# Minibinder design review: a Bacteroidota nucleotidyltransferase domain-containing protein

The target is a nucleotidyltransferase domain-containing protein from Bacteroidota.

Target sequence: MNNIISSNIEKIRLFFEMHKIERAFIFGSAVTGEFNEESDLDFLVRFQPDLDPLEKGELWWNLHDKLRDFFNREIDIVTENSLKNPYFIEELNETKELIYEKQD

Starting binder sequence: SRAALKARLMRYLANALDADQDDLVREAVDRFVAGNDEVTDDVVRRGIKEAWVIVMREDRARKAQ

Structure prediction before any mutation:
Amino acid sequence: MNNIISSNIEKIRLFFEMHKIERAFIFGSAVTGEFNEESDLDFLVRFQPDLDPLEKGELWWNLHDKLRDFFNREIDIVTENSLKNPYFIEELNETKELIYEKQD
Amino acid sequence: SRAALKARLMRYLANALDADQDDLVREAVDRFVAGNDEVTDDVVRRGIKEAWVIVMREDRARKAQ
């Protein structure tokens, strides 16, 4: 796990819990090794089921803003339900790292 | 430019919304960029919020049919 994530893992998990995330992964350059101060942080997330769609929207952009402010860099948040390209999905599944899963 | 704003909005919304809503996303973004062309944080954030609401309302309506 990349040091920027592991060093901040407790706060990152609190951000996810506060925003009703069921599970989250990192992917992209933070996993594949060419990570530097200019690199984006890429998260793959699943929201809890049965959320009101407008509430989900508010949670999504609040989470984006909090992560961007915390890490001071560009943040991508991809939801699992937005995935459609099978080749991207296959590569994502081979390289992603689990960083949060809601316990229940 | 409108093209740059559209590309930015499409990227965020396609990553956040359901894969089967792409047609609604494109229509909502086209509507927004018809009146906006600056690519600033404030404009992008406003565009995301406005397009999100439109997509949710239209998707709910078509699924109720």
């Amino acid at each position: 796990m990349n040091n920027i994530i592991s060093s901040n893992i407790e706060k990152i998990r609190l951000f996810f819990e506060m925003h009703k995330i069921e599970r989250a992964f990192i992917f992209g350059s933070a996993v594949t090794g060419e990570f530097n101060e200019e690199s984006d942080l890429d998260f793959l997330v699943r929201f809890q089921p049965d959320l009101d769609p407008l509430e989900k929207g508010e949670l999504w952009w609040n989470l984006h803003d909090k992560l961007r402010d915390f890490f001071n860099r560009e943040i991508d948040i991809v939801t699992e339900n937005s995935l459609k390209n099978p080749y991207f999905i296959e590569e994502l599944n081979e390289t992603k790292e689990l960083i949060y899963e809601k316990q229940d | 430019s409108r093209a740059a704003l559209k590309a930015r909005l499409m990227r965020y919304l396609a990553n956040a919304l359901d894969a089967d809503q792409d047609d609604l996303v494109r229509e909502a973004v086209d509507r927004f960029v018809a009146g906006n062309d600056e690519v600033t944080d404030d404009v992008v954030r406003r565009g995301i919020k406005e397009a999100w609401v439109i997509v949710m309302r239209e998707d709910r309506a078509r699924k109720a049919q």

All structures and outcomes here are computational predictions, not laboratory measurements.

## 1. A19V+D41Q

Binder loop residue A19 makes a backbone hydrogen bond with target N81 and rests against S82 and K84, while binder D41, in helix 3, forms a salt bridge with target R68. For A19V+D41Q, the predicted binding verdict is unfavorable, so the starting design remains the baseline. The mutant cannot be placed reliably on the target, and either substitution could be responsible.

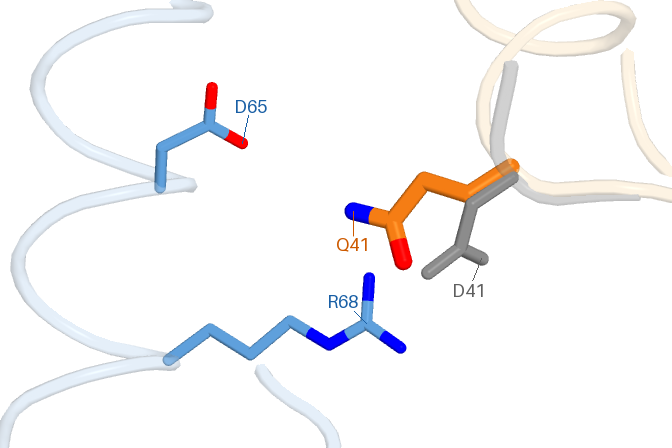
D41Q overlaid on the starting pose, with the old side chain gray, the new one orange and target D65 and R68 blue. These views use one predicted model apiece and draw its polar contacts as dashes; the text follows the consensus of the predictions, so the two can differ.

## 2. R8K+R45H

Binder R8 (helix 1) and R45 (helix 3) form salt bridges with target E74 and D65, respectively. According to the prediction, R8K+R45H binds far better than the baseline, and it takes over that role. Both bridges disappear, but H45 packs against and hydrogen-bonds to target W61. Binder Y12 and V44 replace K49 and W52 against that ring, and K49 pairs with target E58. Repacking around W61 may explain the gain, though this mutant isolates neither substitution.

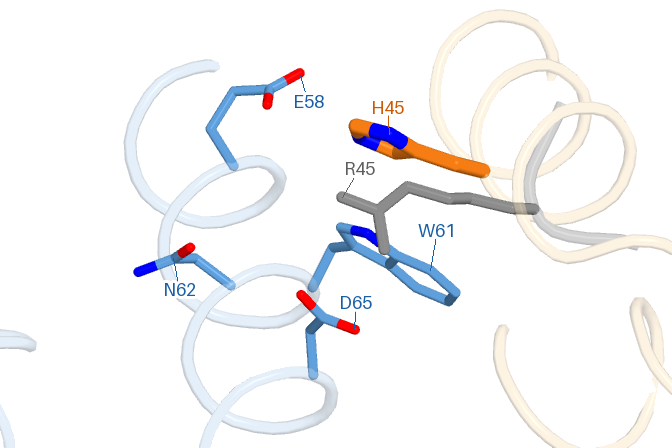
R45H with target E58, W61, N62 and D65.

## 3. L17F

Binder loop residue L17 only grazes target T79, N81 and S82. If the binder takes on L17F, its engagement is expected to be severely impaired. No dependable bound arrangement emerges; perhaps the ring distorts the loop.

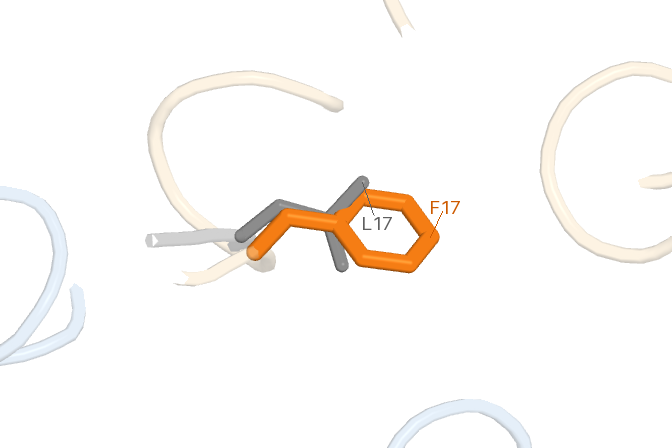
L17F, with no target residue near enough to show.

## 4. A14L

Binder A14, in helix 1, has marginal contact with target S82. Following A14L, the complex shows improved predicted binding, and the substitution joins the baseline. Leucine stays just as peripheral, so the contacts do not explain the gain.

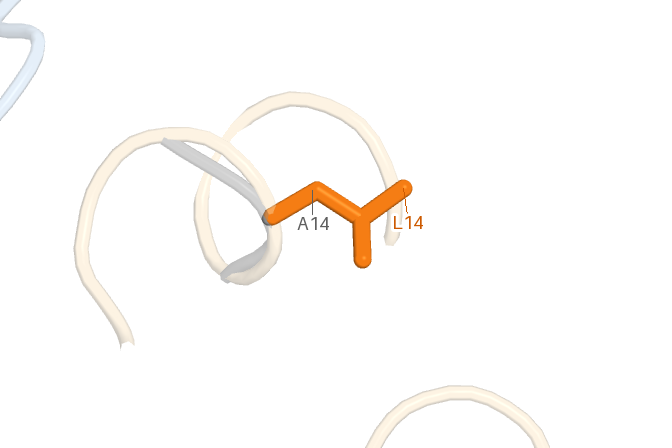
A14L, with no target residue within drawing range.

## 5. H45R

This substitution restores arginine where binder H45 lies against target W61. The computed binding verdict on H45R is strongly unfavorable. Arginine still touches W61 and regains the bridge to target D65, but binder Y12 and V44 lose W61. Histidine's compact ring probably lets its neighbors gather around the tryptophan.

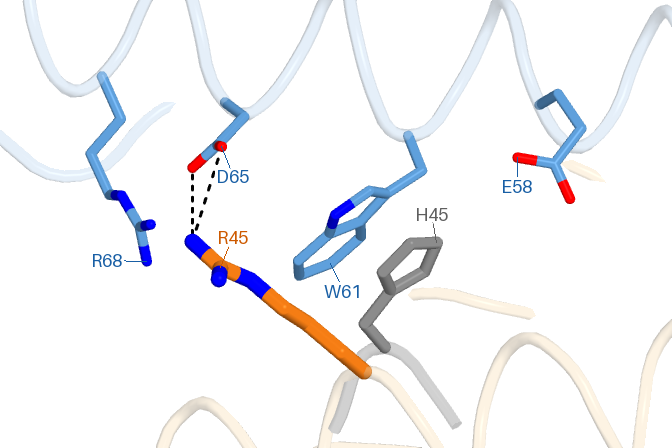
H45R with target E58, W61, D65 and R68.

## 6. L17I+D41Y

Binder L17 skims target T79, N81 and S82, while binder D41 bridges to target R68 near the like-charged D65. L17I+D41Y is predicted to bind far worse than the baseline. Its placement is too uncertain to read contacts, and the two effects cannot be separated.

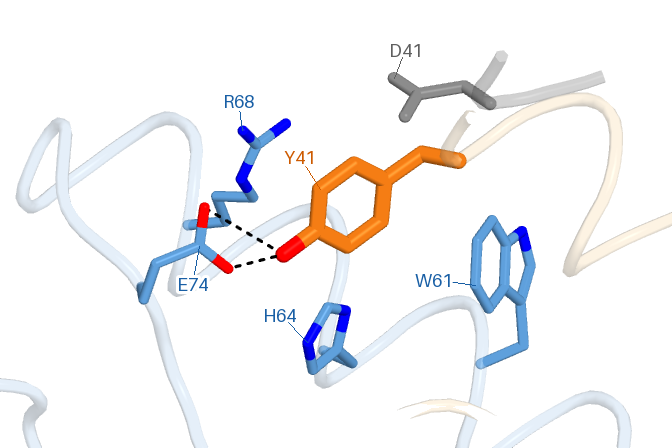
D41Y with target W61, H64, R68 and E74.

## 7. A16S

Binder A16, ending helix 1, sits against target W60 and makes a backbone hydrogen bond to T79. With A16S, engagement is expected to be greatly impaired. Both contacts persist and binder D18 gains a hydrogen bond to target N81, so the contacts offer no explanation. A polar hydroxyl may be costly to bury against W60.

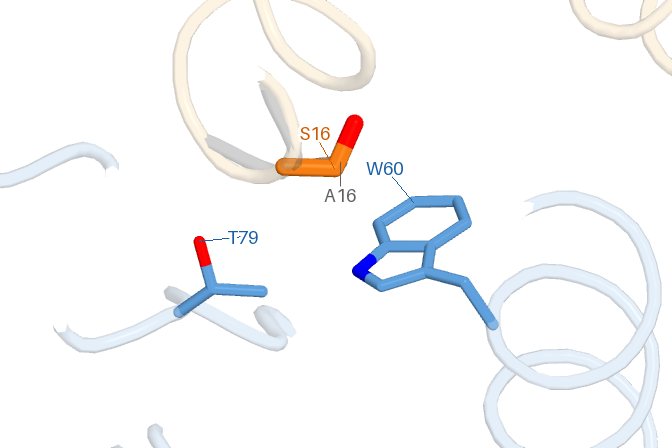
A16S with target W60 and T79.

## 8. Y12D+W52S

Binder Y12 (helix 1) contacts target W60, W61 and H64, hydrogen-bonding to the last. Binder W52 (helix 3) covers target K56, G57 and W60 and hydrogen-bonds to the P53 backbone. Following Y12D+W52S, modelled binding is sharply impaired. No reliable pose remains, plausibly because two small polar residues cannot replace so much aromatic surface.

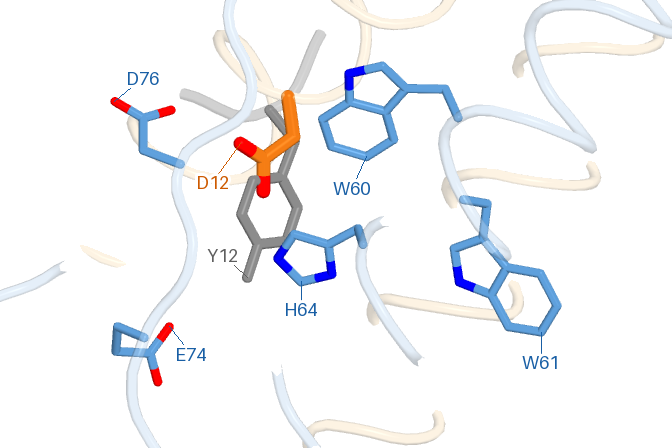
Y12D with target W60, W61, H64, E74 and D76.

## 9. A16W+W52Y

Binder A16 and W52 both touch target W60, and they hydrogen-bond to target T79 and P53, respectively. For A16W+W52Y, the predicted binding verdict is strongly unfavorable. The binder finds no convincing position. Crowding at position 16 and loss of the indole at 52 are both possible causes.

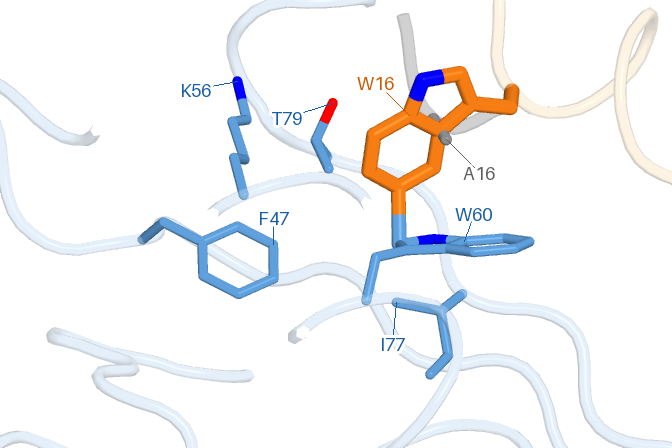
A16W with target F47, K56, W60, I77 and T79.

## 10. Y12K+H45R

Binder Y12 and H45 share target W61, and Y12 also meets target W60 and H64. According to the prediction, Y12K+H45R binds worse than the baseline. New salt bridges link K12 to target E74 and D76, and R45 to target D65 and D69, but neither residue packs against W61. Charge pairs appear to be a poor exchange for aromatic packing.

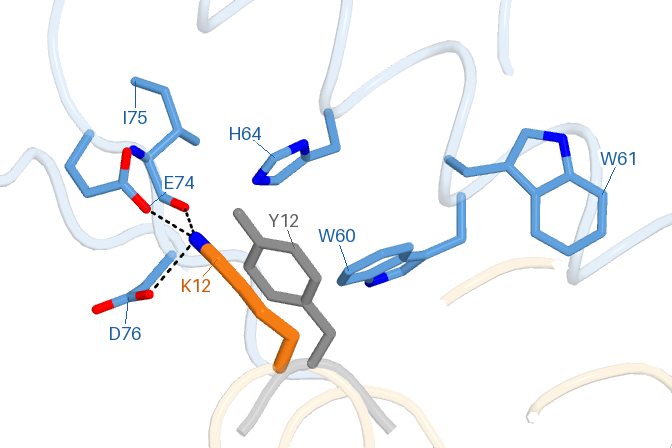
Y12K with target W60, W61, H64, E74, I75 and D76.

## 11. D41F

Binder D41 pairs with target R68, close to the acidic D65. If the binder takes on D41F, engagement is predicted to suffer badly. The bound geometry becomes uncertain, as in both double mutants that replace D41, which suggests that the charge facing R68 matters.

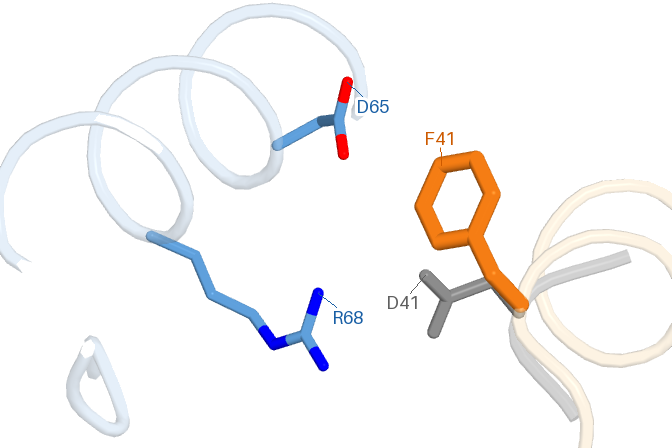
D41F with target D65 and R68.

## 12. I48F

Binder I48, in helix 3, leans on target W61. Following I48F, the complex shows improved predicted binding, and the substitution is carried forward. Phenylalanine reaches target G57 and W60 as well as W61, although binder A16 loses its hydrogen bond to target T79. The broader ring probably fills space that the glycine leaves beside the tryptophans.

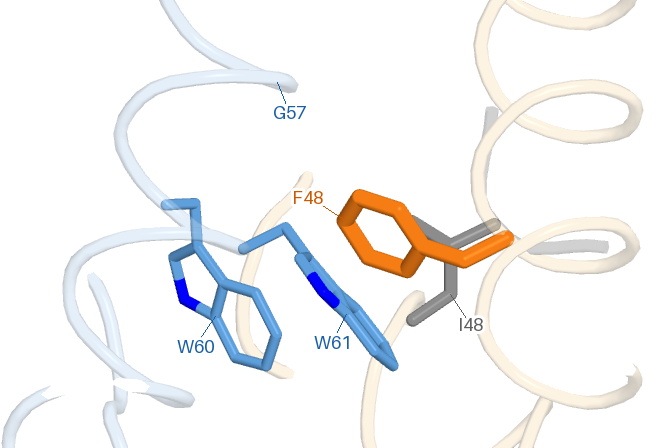
I48F with target G57, W60 and W61.

## 13. V44F

Binder V44, a helical turn from F48, also contacts target W61. For V44F, the computed binding verdict is unfavorable. Despite its size, phenylalanine hardly reaches W61, suggesting that the ring cannot fit where valine does.

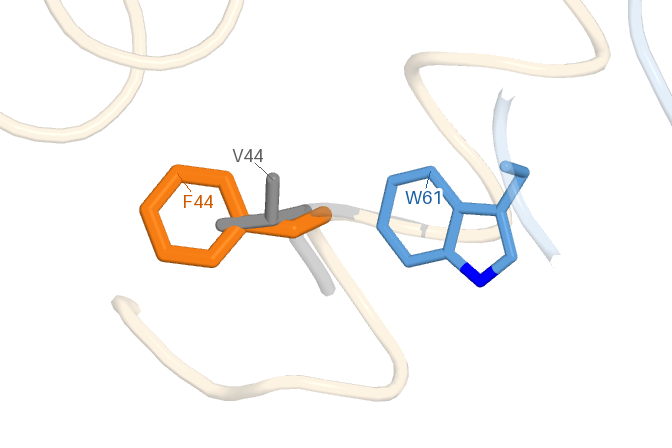
V44F with target W61.

## 14. A19Y

Binder A19 hydrogen-bonds to the backbone of target N81 and touches S82 and K84. A19Y is predicted to bind about as well as the baseline, which stays unchanged. Tyrosine keeps N81 and S82 but loses K84, while binder D18 gains contact with target N81; these shifts may cancel.

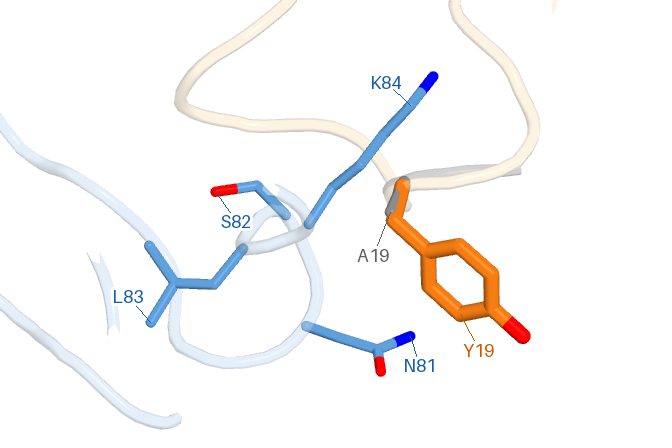
A19Y with target N81, S82, L83 and K84.

## 15. V53A

Binder V53, in helix 3, just brushes target L54. With V53A, engagement is expected to be preserved, and the baseline keeps valine. Alanine makes similarly faint contact, so this side chain probably contributes little.

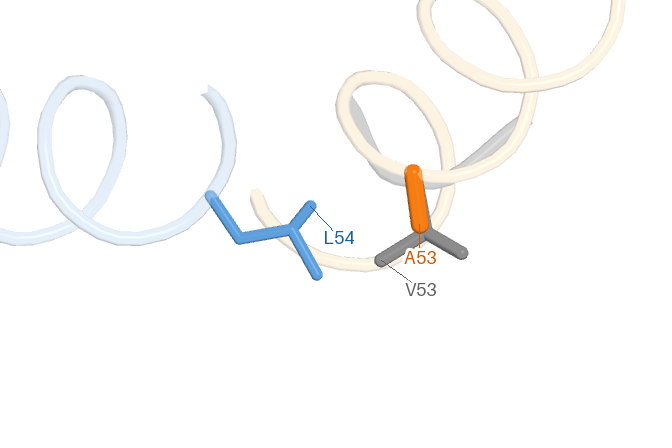
V53A with target L54.

## 16. D18S

Binder loop residue D18 lies at the fringe of target N81 and S82. Following D18S, modelled binding is essentially unchanged, and the substitution is not adopted. Serine is equally peripheral, suggesting that the charge is dispensable.

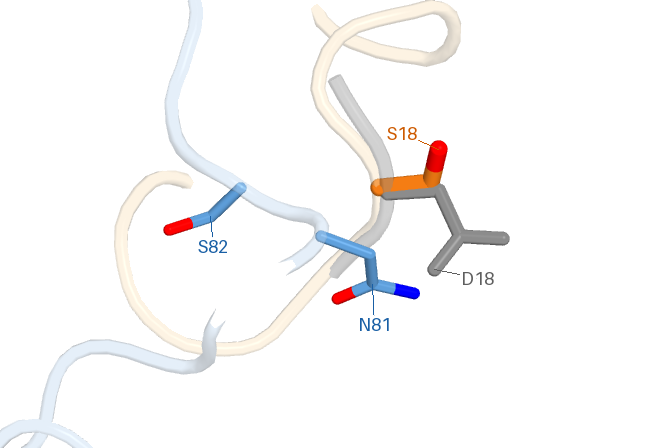
D18S with target N81 and S82.

## 17. A19L+D22S

Binder A19 meets target N81, S82 and K84, and binder D22, in helix 2, forms a salt bridge with that lysine. The predicted binding verdict on A19L+D22S is unfavorable. Leucine retains only K84, and serine makes no lasting contact. A looser hold on this target segment is the likely cause, though each substitution's share is unknown.

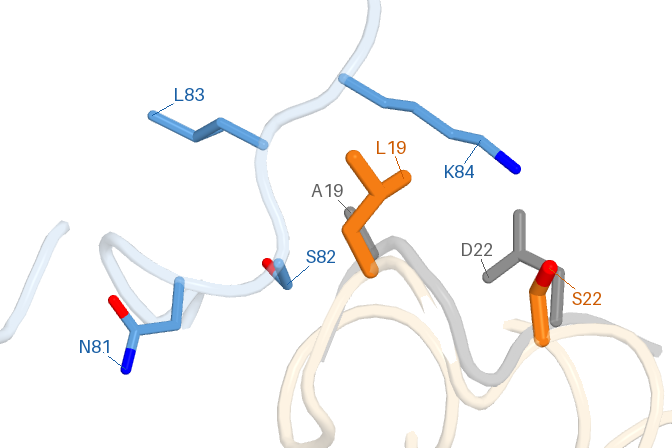
A19L+D22S with target N81, S82, L83 and K84.

## 18. A16L

In the baseline, binder A16 sets its methyl group against target W60. According to the prediction, A16L binds far worse. Leucine keeps W60 and adds target K56 and a backbone hydrogen bond to T79, but binder A19 loses target S82 and binder W52 loses target K56. The extra bulk seems to displace neighboring contacts.

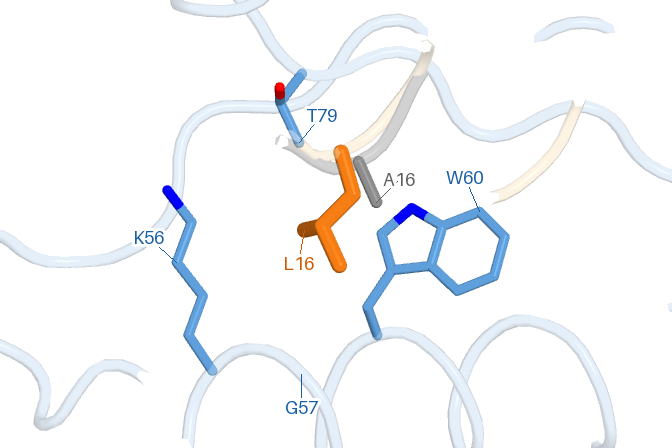
A16L with target K56, G57, W60 and T79.

## 19. A16R

This mutant puts a long, charged side chain where binder A16 meets target W60. If the binder takes on A16R, engagement is expected to be severely impaired. Arginine touches target W60 and T79, but binder A19 loses both its backbone bond to target N81 and its packing against S82. As every replacement tried is larger than alanine, limited room is a plausible common cause.

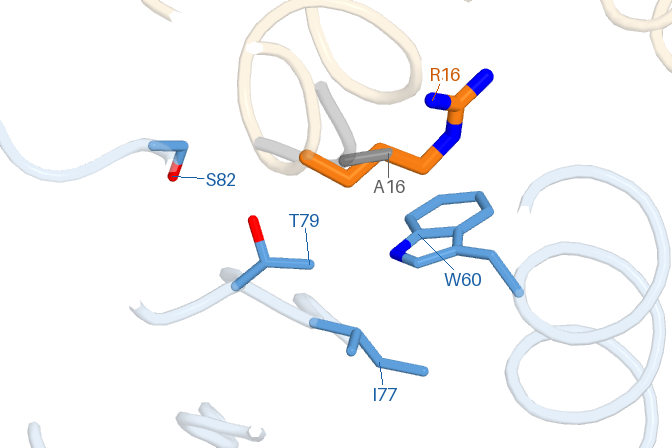
A16R with target W60, I77, T79 and S82.

## The final design and what the target wants

The best design of the series carries R8K+A14L+R45H+I48F and is predicted to bind far better than the start, with a confidently modelled interface.

Final binder sequence: SRAALKAKLMRYLLNALDADQDDLVREAVDRFVAGNDEVTDDVVHRGFKEAWVIVMREDRARKAQ

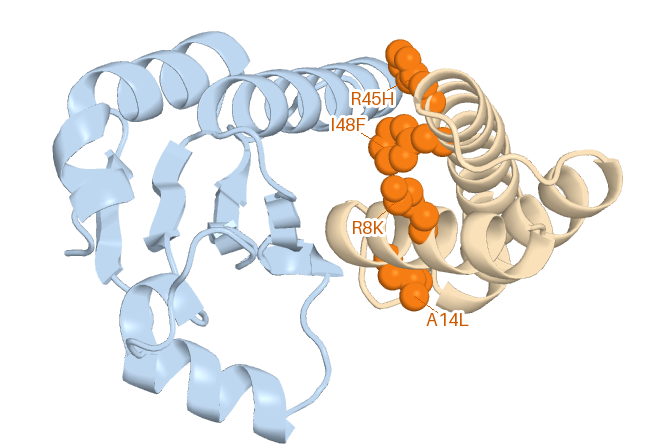
The final complex, with the target pale blue, the binder pale orange and side chains that differ from the start as orange spheres.

The predictions favor close aromatic packing around target W60 and W61. On the binder, that means tyrosine at 12, histidine at 45 and phenylalanine at 48, with tryptophan at 52 covering the target's neighboring P53–G57 stretch. Between these rings they favor small nonpolar residues: valine at 44 and, especially, alanine at 16.

Around this core, binder N15 and A19 make backbone hydrogen bonds to target T79 and N81. Salt bridges join binder R11 to target D40 and D76, binder D22 to target K84, and binder D41 to target R68, although only the D41 bridge is probed by a single substitution. Leucine is favored at binder position 14 for unclear reasons, while D18S, A19Y and V53A are each tolerated.

The predictions argue against enlarging binder A16, placing phenylalanine at 17 or 44, removing the acid at 41, or trading the packing around target W61 for more salt bridges.